# Tuning a minibinder against a Streptomyces phosphopantetheinyl transferase

The starting design was a 71-residue minibinder that laid two helices across the β-strands of its target, a 4'-phosphopantetheinyl transferase superfamily protein from an unclassified Streptomyces.

Target sequence: MVVPGAEAVGVDIENGVITPRAAGFVLAERERRTLLGPPGGYTARDLFAAKEAAFKALSSMGRLGDFTFWRIGLRRFGDGLLASYRGEPVPVWVRSEADLSFAVAIRR

Starting design: NNVPLTAAAKKLIAEAIKVLEDMLKDNPDISKLARKQLKEAIRGLKKLLKAGTIPKNGTGIFAQMRKPADQ

Folding the sequences together gives this model.
Amino acid sequence: MVVPGAEAVGVDIENGVITPRAAGFVLAERERRTLLGPPGGYTARDLFAAKEAAFKALSSMGRLGDFTFWRIGLRRFGDGLLASYRGEPVPVWVRSEADLSFAVAIRR
Amino acid sequence: NNVPLTAAAKKLIAEAIKVLEDMLKDNPDISKLARKQLKEAIRGLKKLLKAGTIPKNGTGIFAQMRKPADQ
Repeated sequence: MVVPGAEAVGVDIENGVITPRAAGFVLAERERRTLLGPPGGYTARDLFAAKEAAFKALSSMGRLGDFTFWRIGLRRFGDGLLASYRGEPVPVWVRSEADLSFAVAIRR
Repeated sequence: NNVPLTAAAKKLIAEAIKVLEDMLKDNPDISKLARKQLKEAIRGLKKLLKAGTIPKNGTGIFAQMRKPADQ
């Protein structure tokens, strides 16, 4: 994975069950419609891991306040995801197996 | 509060470690902070493999939202 000039990296690993209520609270309707399930190829746990990794990458630079997490939007980007917050793009790579999701977010 | 890692989960963690190690090797121009974060993540993943278990709720601000008794 090529990450030239990265200023921060966020890594997250998730296990367990993401309830529909939790998914509805954290993911925007567009994210659920476009990213979850067979058309999107991601699970709710994958997307939680992606947002958590992005949050860690962004917060390690001292930029985030309360209620920032759900303002991190996710979109499909190449073979992975692009997180964004206030115009700041944060590429996210995600891999998963049945019970585990792993995400890496890159802040340039 | 820990659950056992499945064989598939261990395989994924091993792959994740390799990806992160390759990122350190292949990207010499990343910041000191990014390098530290990668090394800490690798160390943590290696500890998970050695322990054979993983915390039930993972890490980060969403951990509380997955607990059955807590929001």

The binder's first helix rested on a largely hydrophobic surface that included target L100, F102 and V104. The following loop ran along the target's N-terminus, and the second helix covered target V9 and V11. Farther on, a short strand passed target N15, and binder F62, in a third helix, reached target V26, F48 and F69.

All structures and binding effects here were computed, with none measured in the lab. Each trial mutated the working design, meaning the best one found up to that point.

## Trial 1: K11R

Introduced into the starting design, K11R produced a predicted gain in binding. Neither lysine nor arginine held a steady target contact from this spot in the first helix, and both are positively charged. A hydrogen bond appeared far away, between the backbone of binder G58 and target N15, but the contacts offered no direct explanation. The mutant became the working design.

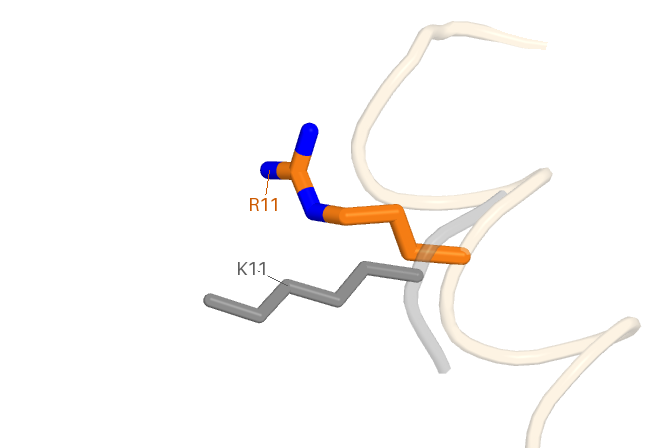
K11R, with no target residue near enough to draw; close-ups show the old side chain in gray, the new one in orange and target residues in blue. Throughout, dashed lines are the polar contacts of just the one model drawn; a bond that most other predictions lack is treated as absent in the text.

## Trial 2: L45M/R66N

As far as predicted binding went, L45M/R66N was neutral. In the second helix, methionine kept the leucine's contact with target I13 and also reached F102. In the third, where arginine had no stable partner, asparagine hydrogen-bonded to target V17 and T19 and leaned on I18. These extra contacts brought no net benefit, and the pair was set aside.

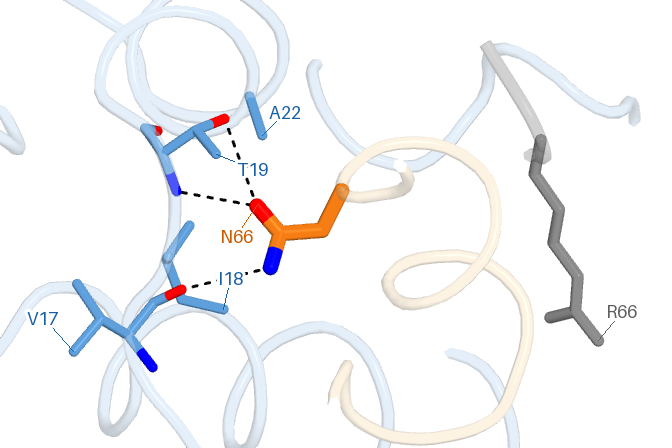
R66N near target V17, I18 and T19, with the old binder laid onto the new pose.

## Trial 3: T59I

Applied to the working design, T59I was binding-neutral in the model. The loop threonine had only grazed target I13 and N15, whereas isoleucine settled against G16. Meanwhile, the backbone of binder K56 lost its hydrogen bond to target N15. A glycine offers little surface for a greasy side chain to bury, which may be why nothing was gained. Threonine stayed.

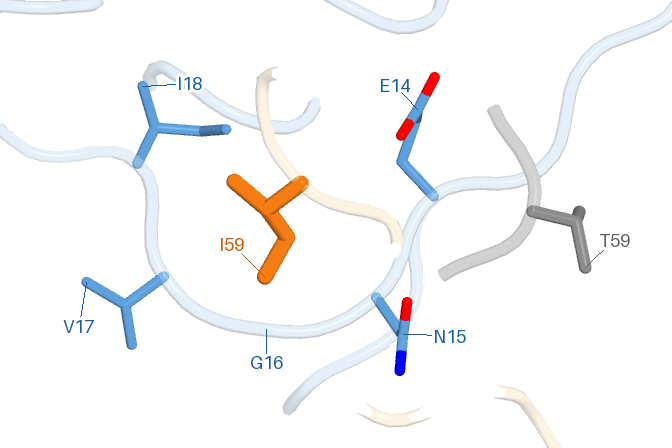
T59I beside target N15, G16 and V17, with the old binder laid onto the new pose.

## Trial 4: A41K/F62H

Relative to the working design, A41K/F62H seemed to strongly disfavor complex formation in the model. The small alanine in the second helix had sat on target V11. Lysine still touched that valine but brought its positive charge close to target K56. Histidine, meanwhile, lost the phenylalanine's contact with target E52. Charge repulsion at a hydrophobic site is a plausible cause, although neither mutation was tested alone. Both were dropped.

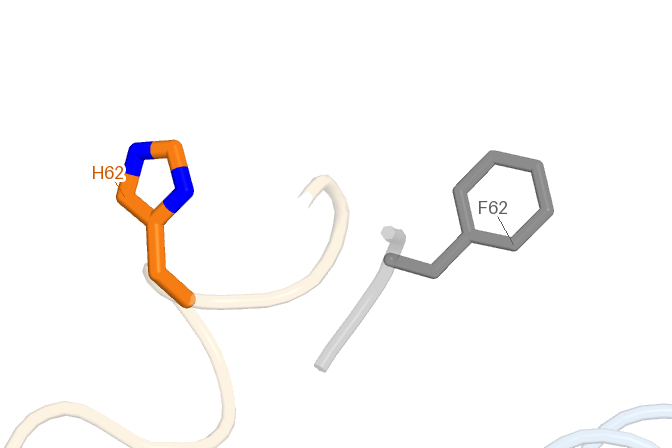
F62H, with the old binder laid onto the new pose and no target residue near enough to draw.

## Trial 5: L38V/K56R

Introduced into the working design, L38V/K56R produced no net change in predicted binding. Valine covered target V9 from the second helix as leucine had, suggesting that a smaller hydrophobic residue could serve. In the binder's loop, arginine only brushed target N15, and the backbone hydrogen bond made by lysine disappeared. Neither mutation was kept.

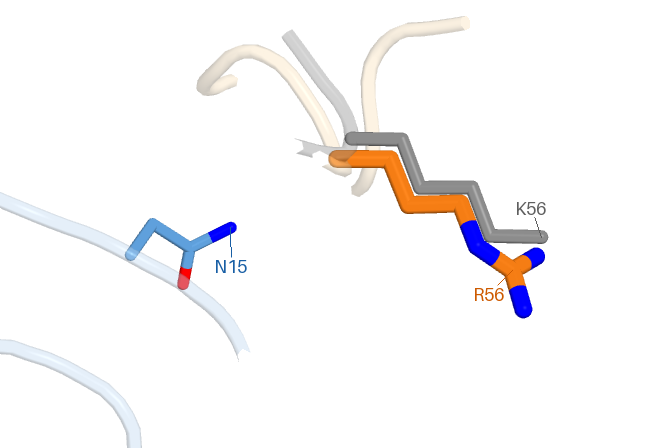
K56R next to target N15.

## Trial 6: F62S/D70A

For predicted binding, F62S/D70A was neutral. Serine gave up the aromatic ring's contact with target E52, while position 70, in the binder's tail, had no steady partner before or after. Binder R66 gained a salt bridge to target E52 and a contact with F69, possibly making up the difference. The working design stayed as it was, but this tolerance for losing F62 cast more suspicion on A41K in trial 4.

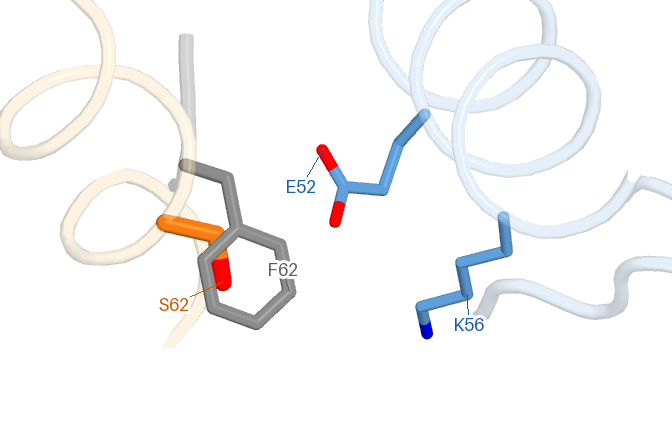
F62S near target E52 and K56.

## Trial 7: N57W/I61V

Applied to the working design, N57W/I61V was predicted to be binding-neutral. Both sites lay in the loop before the third helix. Asparagine had skimmed target N15, and tryptophan found no lasting partner. Valine nestled against target F48 and F69, where isoleucine had made no steady contact. That hydrophobic gain may have been offset by the loss of backbone hydrogen bonds from binder K56 and G58 to target N15. The pair was not retained.

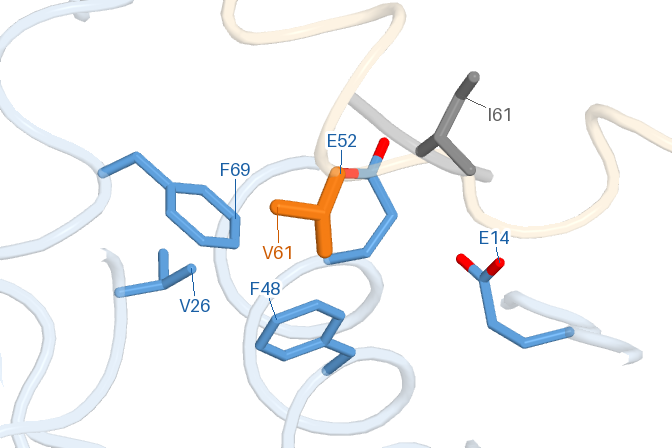
I61V among target residues including V26, F48 and F69.

## Trial 8: L38M/A63L

Compared with the working design, L38M/A63L appeared to disfavor complex formation in the model. Methionine preserved the contact with target V9, and position 63, in the third helix, had no steady partner as alanine or leucine. The losses came elsewhere, including binder L20 on target V11 and binder F62 on target E52. The new side chains may have disturbed how the helices seated, but the blame could not be divided. Both were discarded.

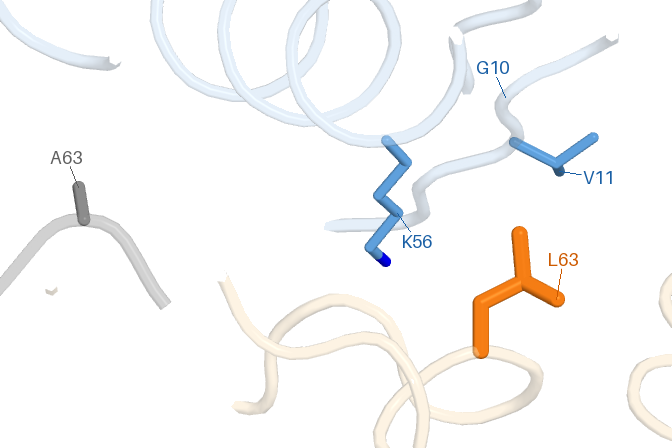
A63L near target G10, V11 and K56, with the old binder laid onto the new pose.

## Trial 9: Q37E

Introduced into the working design, Q37E produced a predicted loss in binding. Like glutamine, glutamate in the second helix lay against target A8 and V9 and hydrogen-bonded to S60 and the V9 backbone. Only the distant contact between binder A9 and target L100 vanished, so the contacts explained little. One possibility is that partly burying a charge cost more than burying a neutral amide. Glutamine stayed.

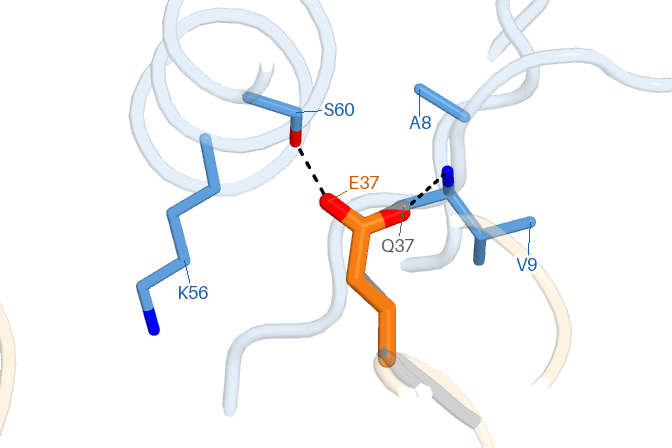
Q37E with target A8, V9, K56 and S60.

## Trial 10: L45Q/I54E

As far as predicted binding went, L45Q/I54E was severely detrimental. Glutamine still touched target I13, and glutamate, on the binder's short strand, still touched N15. Backbone hydrogen bonds from binder K56 and G58 to target N15 were lost, but that had also happened in trial 7 without a net penalty. More likely, swapping two hydrophobic side chains for polar ones weakened the packing here, and perhaps the binder's own core. The pair was rejected.

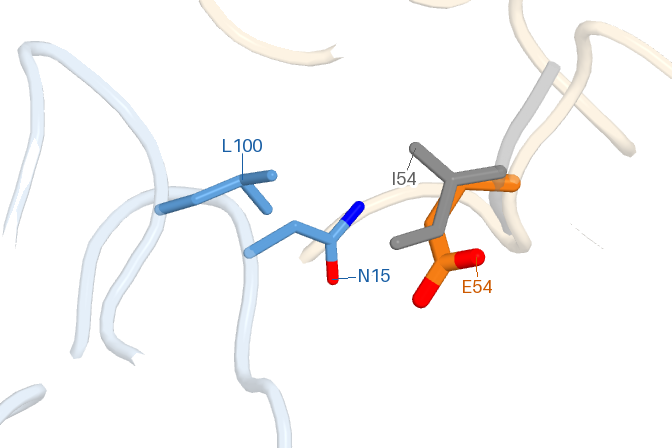
I54E with target N15 and L100.

## Trial 11: A16S/L48Y

Applied to the working design, A16S/L48Y was predicted to favor binding. Serine, still small, kept the alanine's place on target F102. In the second helix, leucine had grazed target I13, while tyrosine held no steady contact. Nearby, binder I54 gained a contact with target I13 and binder T59 hydrogen-bonded to target D12 and the I13 backbone, although binder P55 lost its bond to target N15. The benefit may have come from this rearrangement, and neither mutation could be credited alone. Both were carried forward.

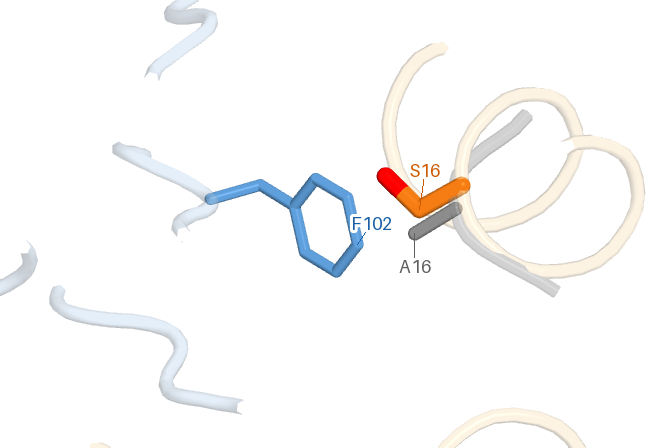
A16S against target F102.

## Trial 12: V19L/N57Y

Relative to the updated working design, V19L/N57Y seemed to favor complex formation in the model. Valine in the first helix had lightly touched target M1, and the longer leucine also brushed F102 and V104. In the loop, tyrosine skimmed target E14, where asparagine had skimmed E14 and N15. Binder Y48 now rested on target I13 and binder R66 bonded to the target V17 backbone, but the recent T59 hydrogen bonds disappeared. Better hydrophobic coverage may have helped, though these light contacts left the cause uncertain. Both mutations joined the working design.

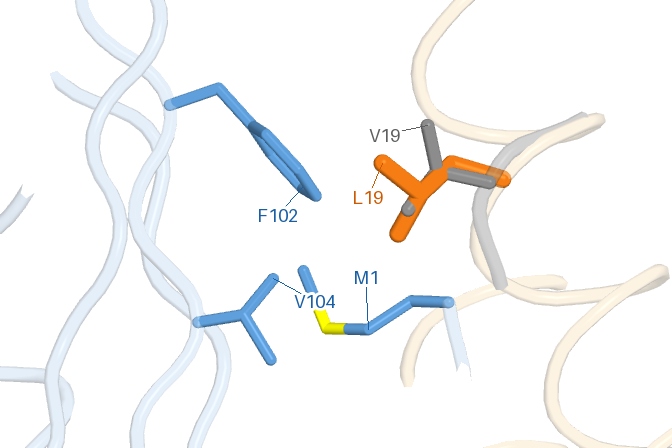
V19L near target M1, F102 and V104.

## Trial 13: L33T

Introduced into the working design, L33T produced no net change in predicted binding. Leucine in the second helix had leaned on target S60, while the shorter threonine only just reached E7 and S60. Binder Q37 added a hydrogen bond to the target K56 backbone. This polar edge apparently had little need for a large hydrophobic group, but with no gain, leucine remained.

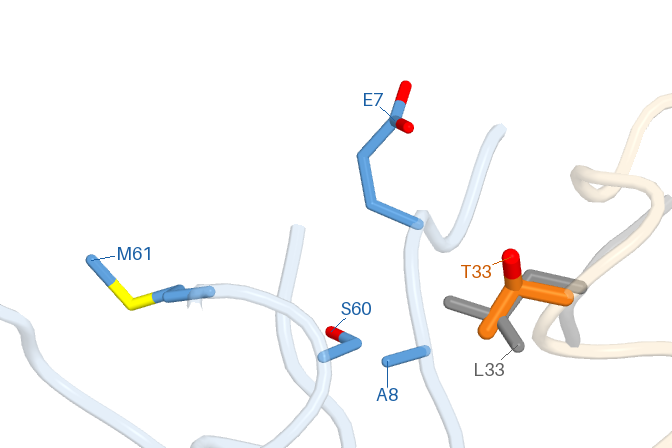
L33T near target E7, A8, S60 and M61.

## Trial 14: L19F/Q37N

In terms of predicted binding, L19F/Q37N was neutral. Phenylalanine firmed up the leucine's glancing contacts with target M1, F102 and V104, while binder M23 lost its hold on V104. Asparagine gave up target A8 but kept the hydrogen bonds to S60 and the V9 backbone. That fits a preference for a neutral amide at position 37, though opposing effects could have canceled. The pair was not adopted.

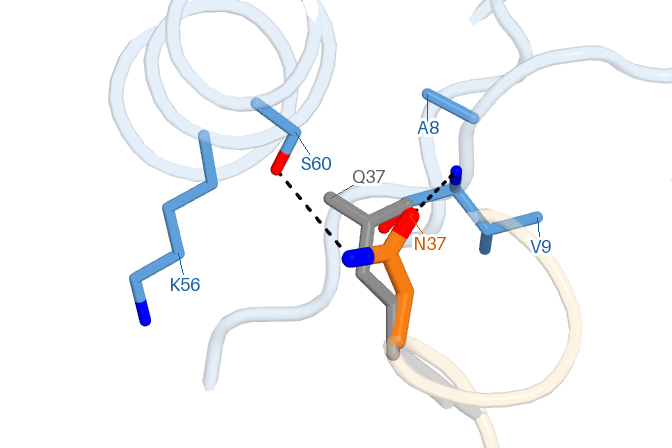
Q37N with target A8, V9, K56 and S60.

## Trial 15: N27L/G60T

Applied to the working design, N27L/G60T disfavored binding in the model. The loop asparagine had hydrogen-bonded to the backbone of target M1 and V3. Leucine, whose side chain cannot make such bonds, merely touched V3. Threonine lost the glycine's slight contact with target E52. The whole pose shifted, and binder M23 left target M1 and V3. Losing the asparagine anchor is a reasonable explanation, though replacing a flexible glycine may also have mattered. Neither mutation was kept.

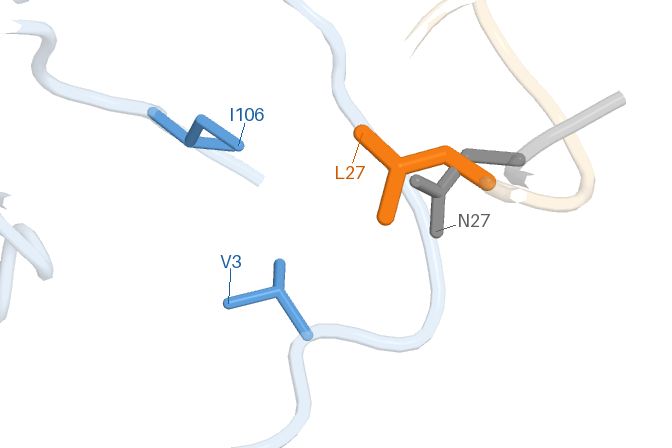
N27L near target V3 and I106, with the old binder laid onto the new pose.

## Trial 16: D29L/F62Y

Against the working design, D29L/F62Y seemed to disfavor complex formation in the model. The loop aspartate had touched target P4 and hydrogen-bonded to the G5 backbone, and leucine did neither. Tyrosine kept the phenylalanine's contacts with target E52 and F69 but traded F48 and K51 for F55. New backbone hydrogen bonds to target D12 and I13 did not rescue the pair. The lost loop anchor may have been responsible, but tyrosine could not be ruled out. Both were dropped.

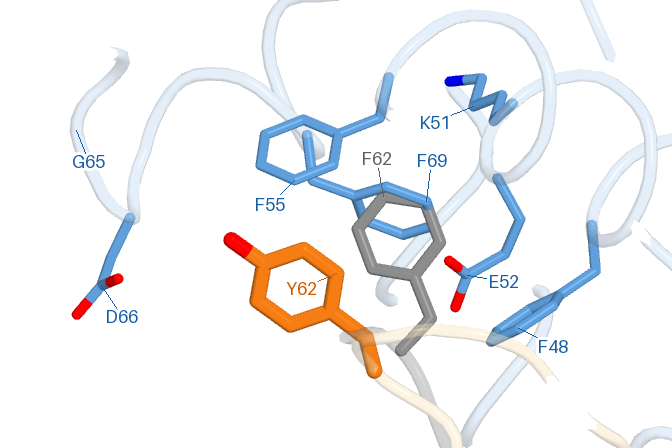
F62Y among target residues including F48, K51, E52, F55 and F69.

## What this target wants from a binder

The best design came from trial 12 and carried K11R, A16S, V19L, L48Y and N57Y. Its interface was modelled with confidence, and its predicted binding was far better than the start's.

Final design: NNVPLTAAAKRLIAESIKLLEDMLKDNPDISKLARKQLKEAIRGLKKYLKAGTIPKYGTGIFAQMRKPADQ

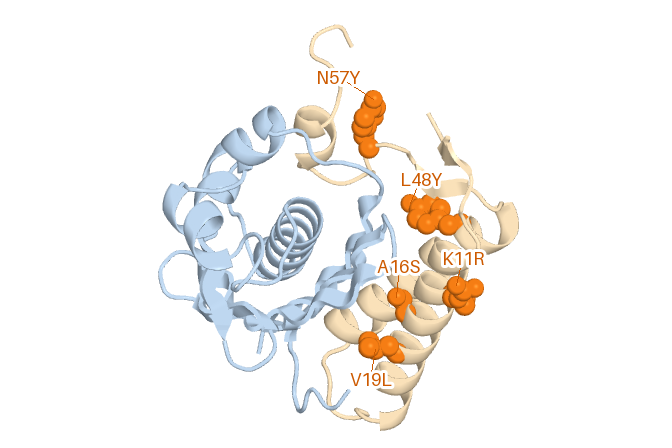
The final complex, with the target in pale blue, the binder in pale orange and side chains that differ from the start as orange spheres.

The predictions favor broad hydrophobic cover over the target's strands. Binder A9, L12, I13, L20 and M23 covered the surface around target L100, F102 and V104, with a small residue at position 16. Binder L38, A41, L45, Y48 and I54 followed target V9, V11 and I13. Around the third helix, binder I61, F62 and M65 met the aromatic patch at target F69, and binder R66 formed a salt bridge with target E14, although positions 62 and 66 tolerated substitution in some pairs.

Where the target exposes its backbone, the predictions favor polar partners: binder N27, D29 and S31 along the N-terminus, and a neutral amide at position 37 beside target V9 and S60.

They argue against a negative charge at binder position 37. With less certainty, because the mutations came in pairs, they also argue against lysine at 41, polar residues at 45 and 54, and leucine in place of the loop anchors at 27 and 29. Extra contacts alone often left predicted binding unchanged, and the mutations that were kept all preserved the hydrophobic cover and those polar anchors.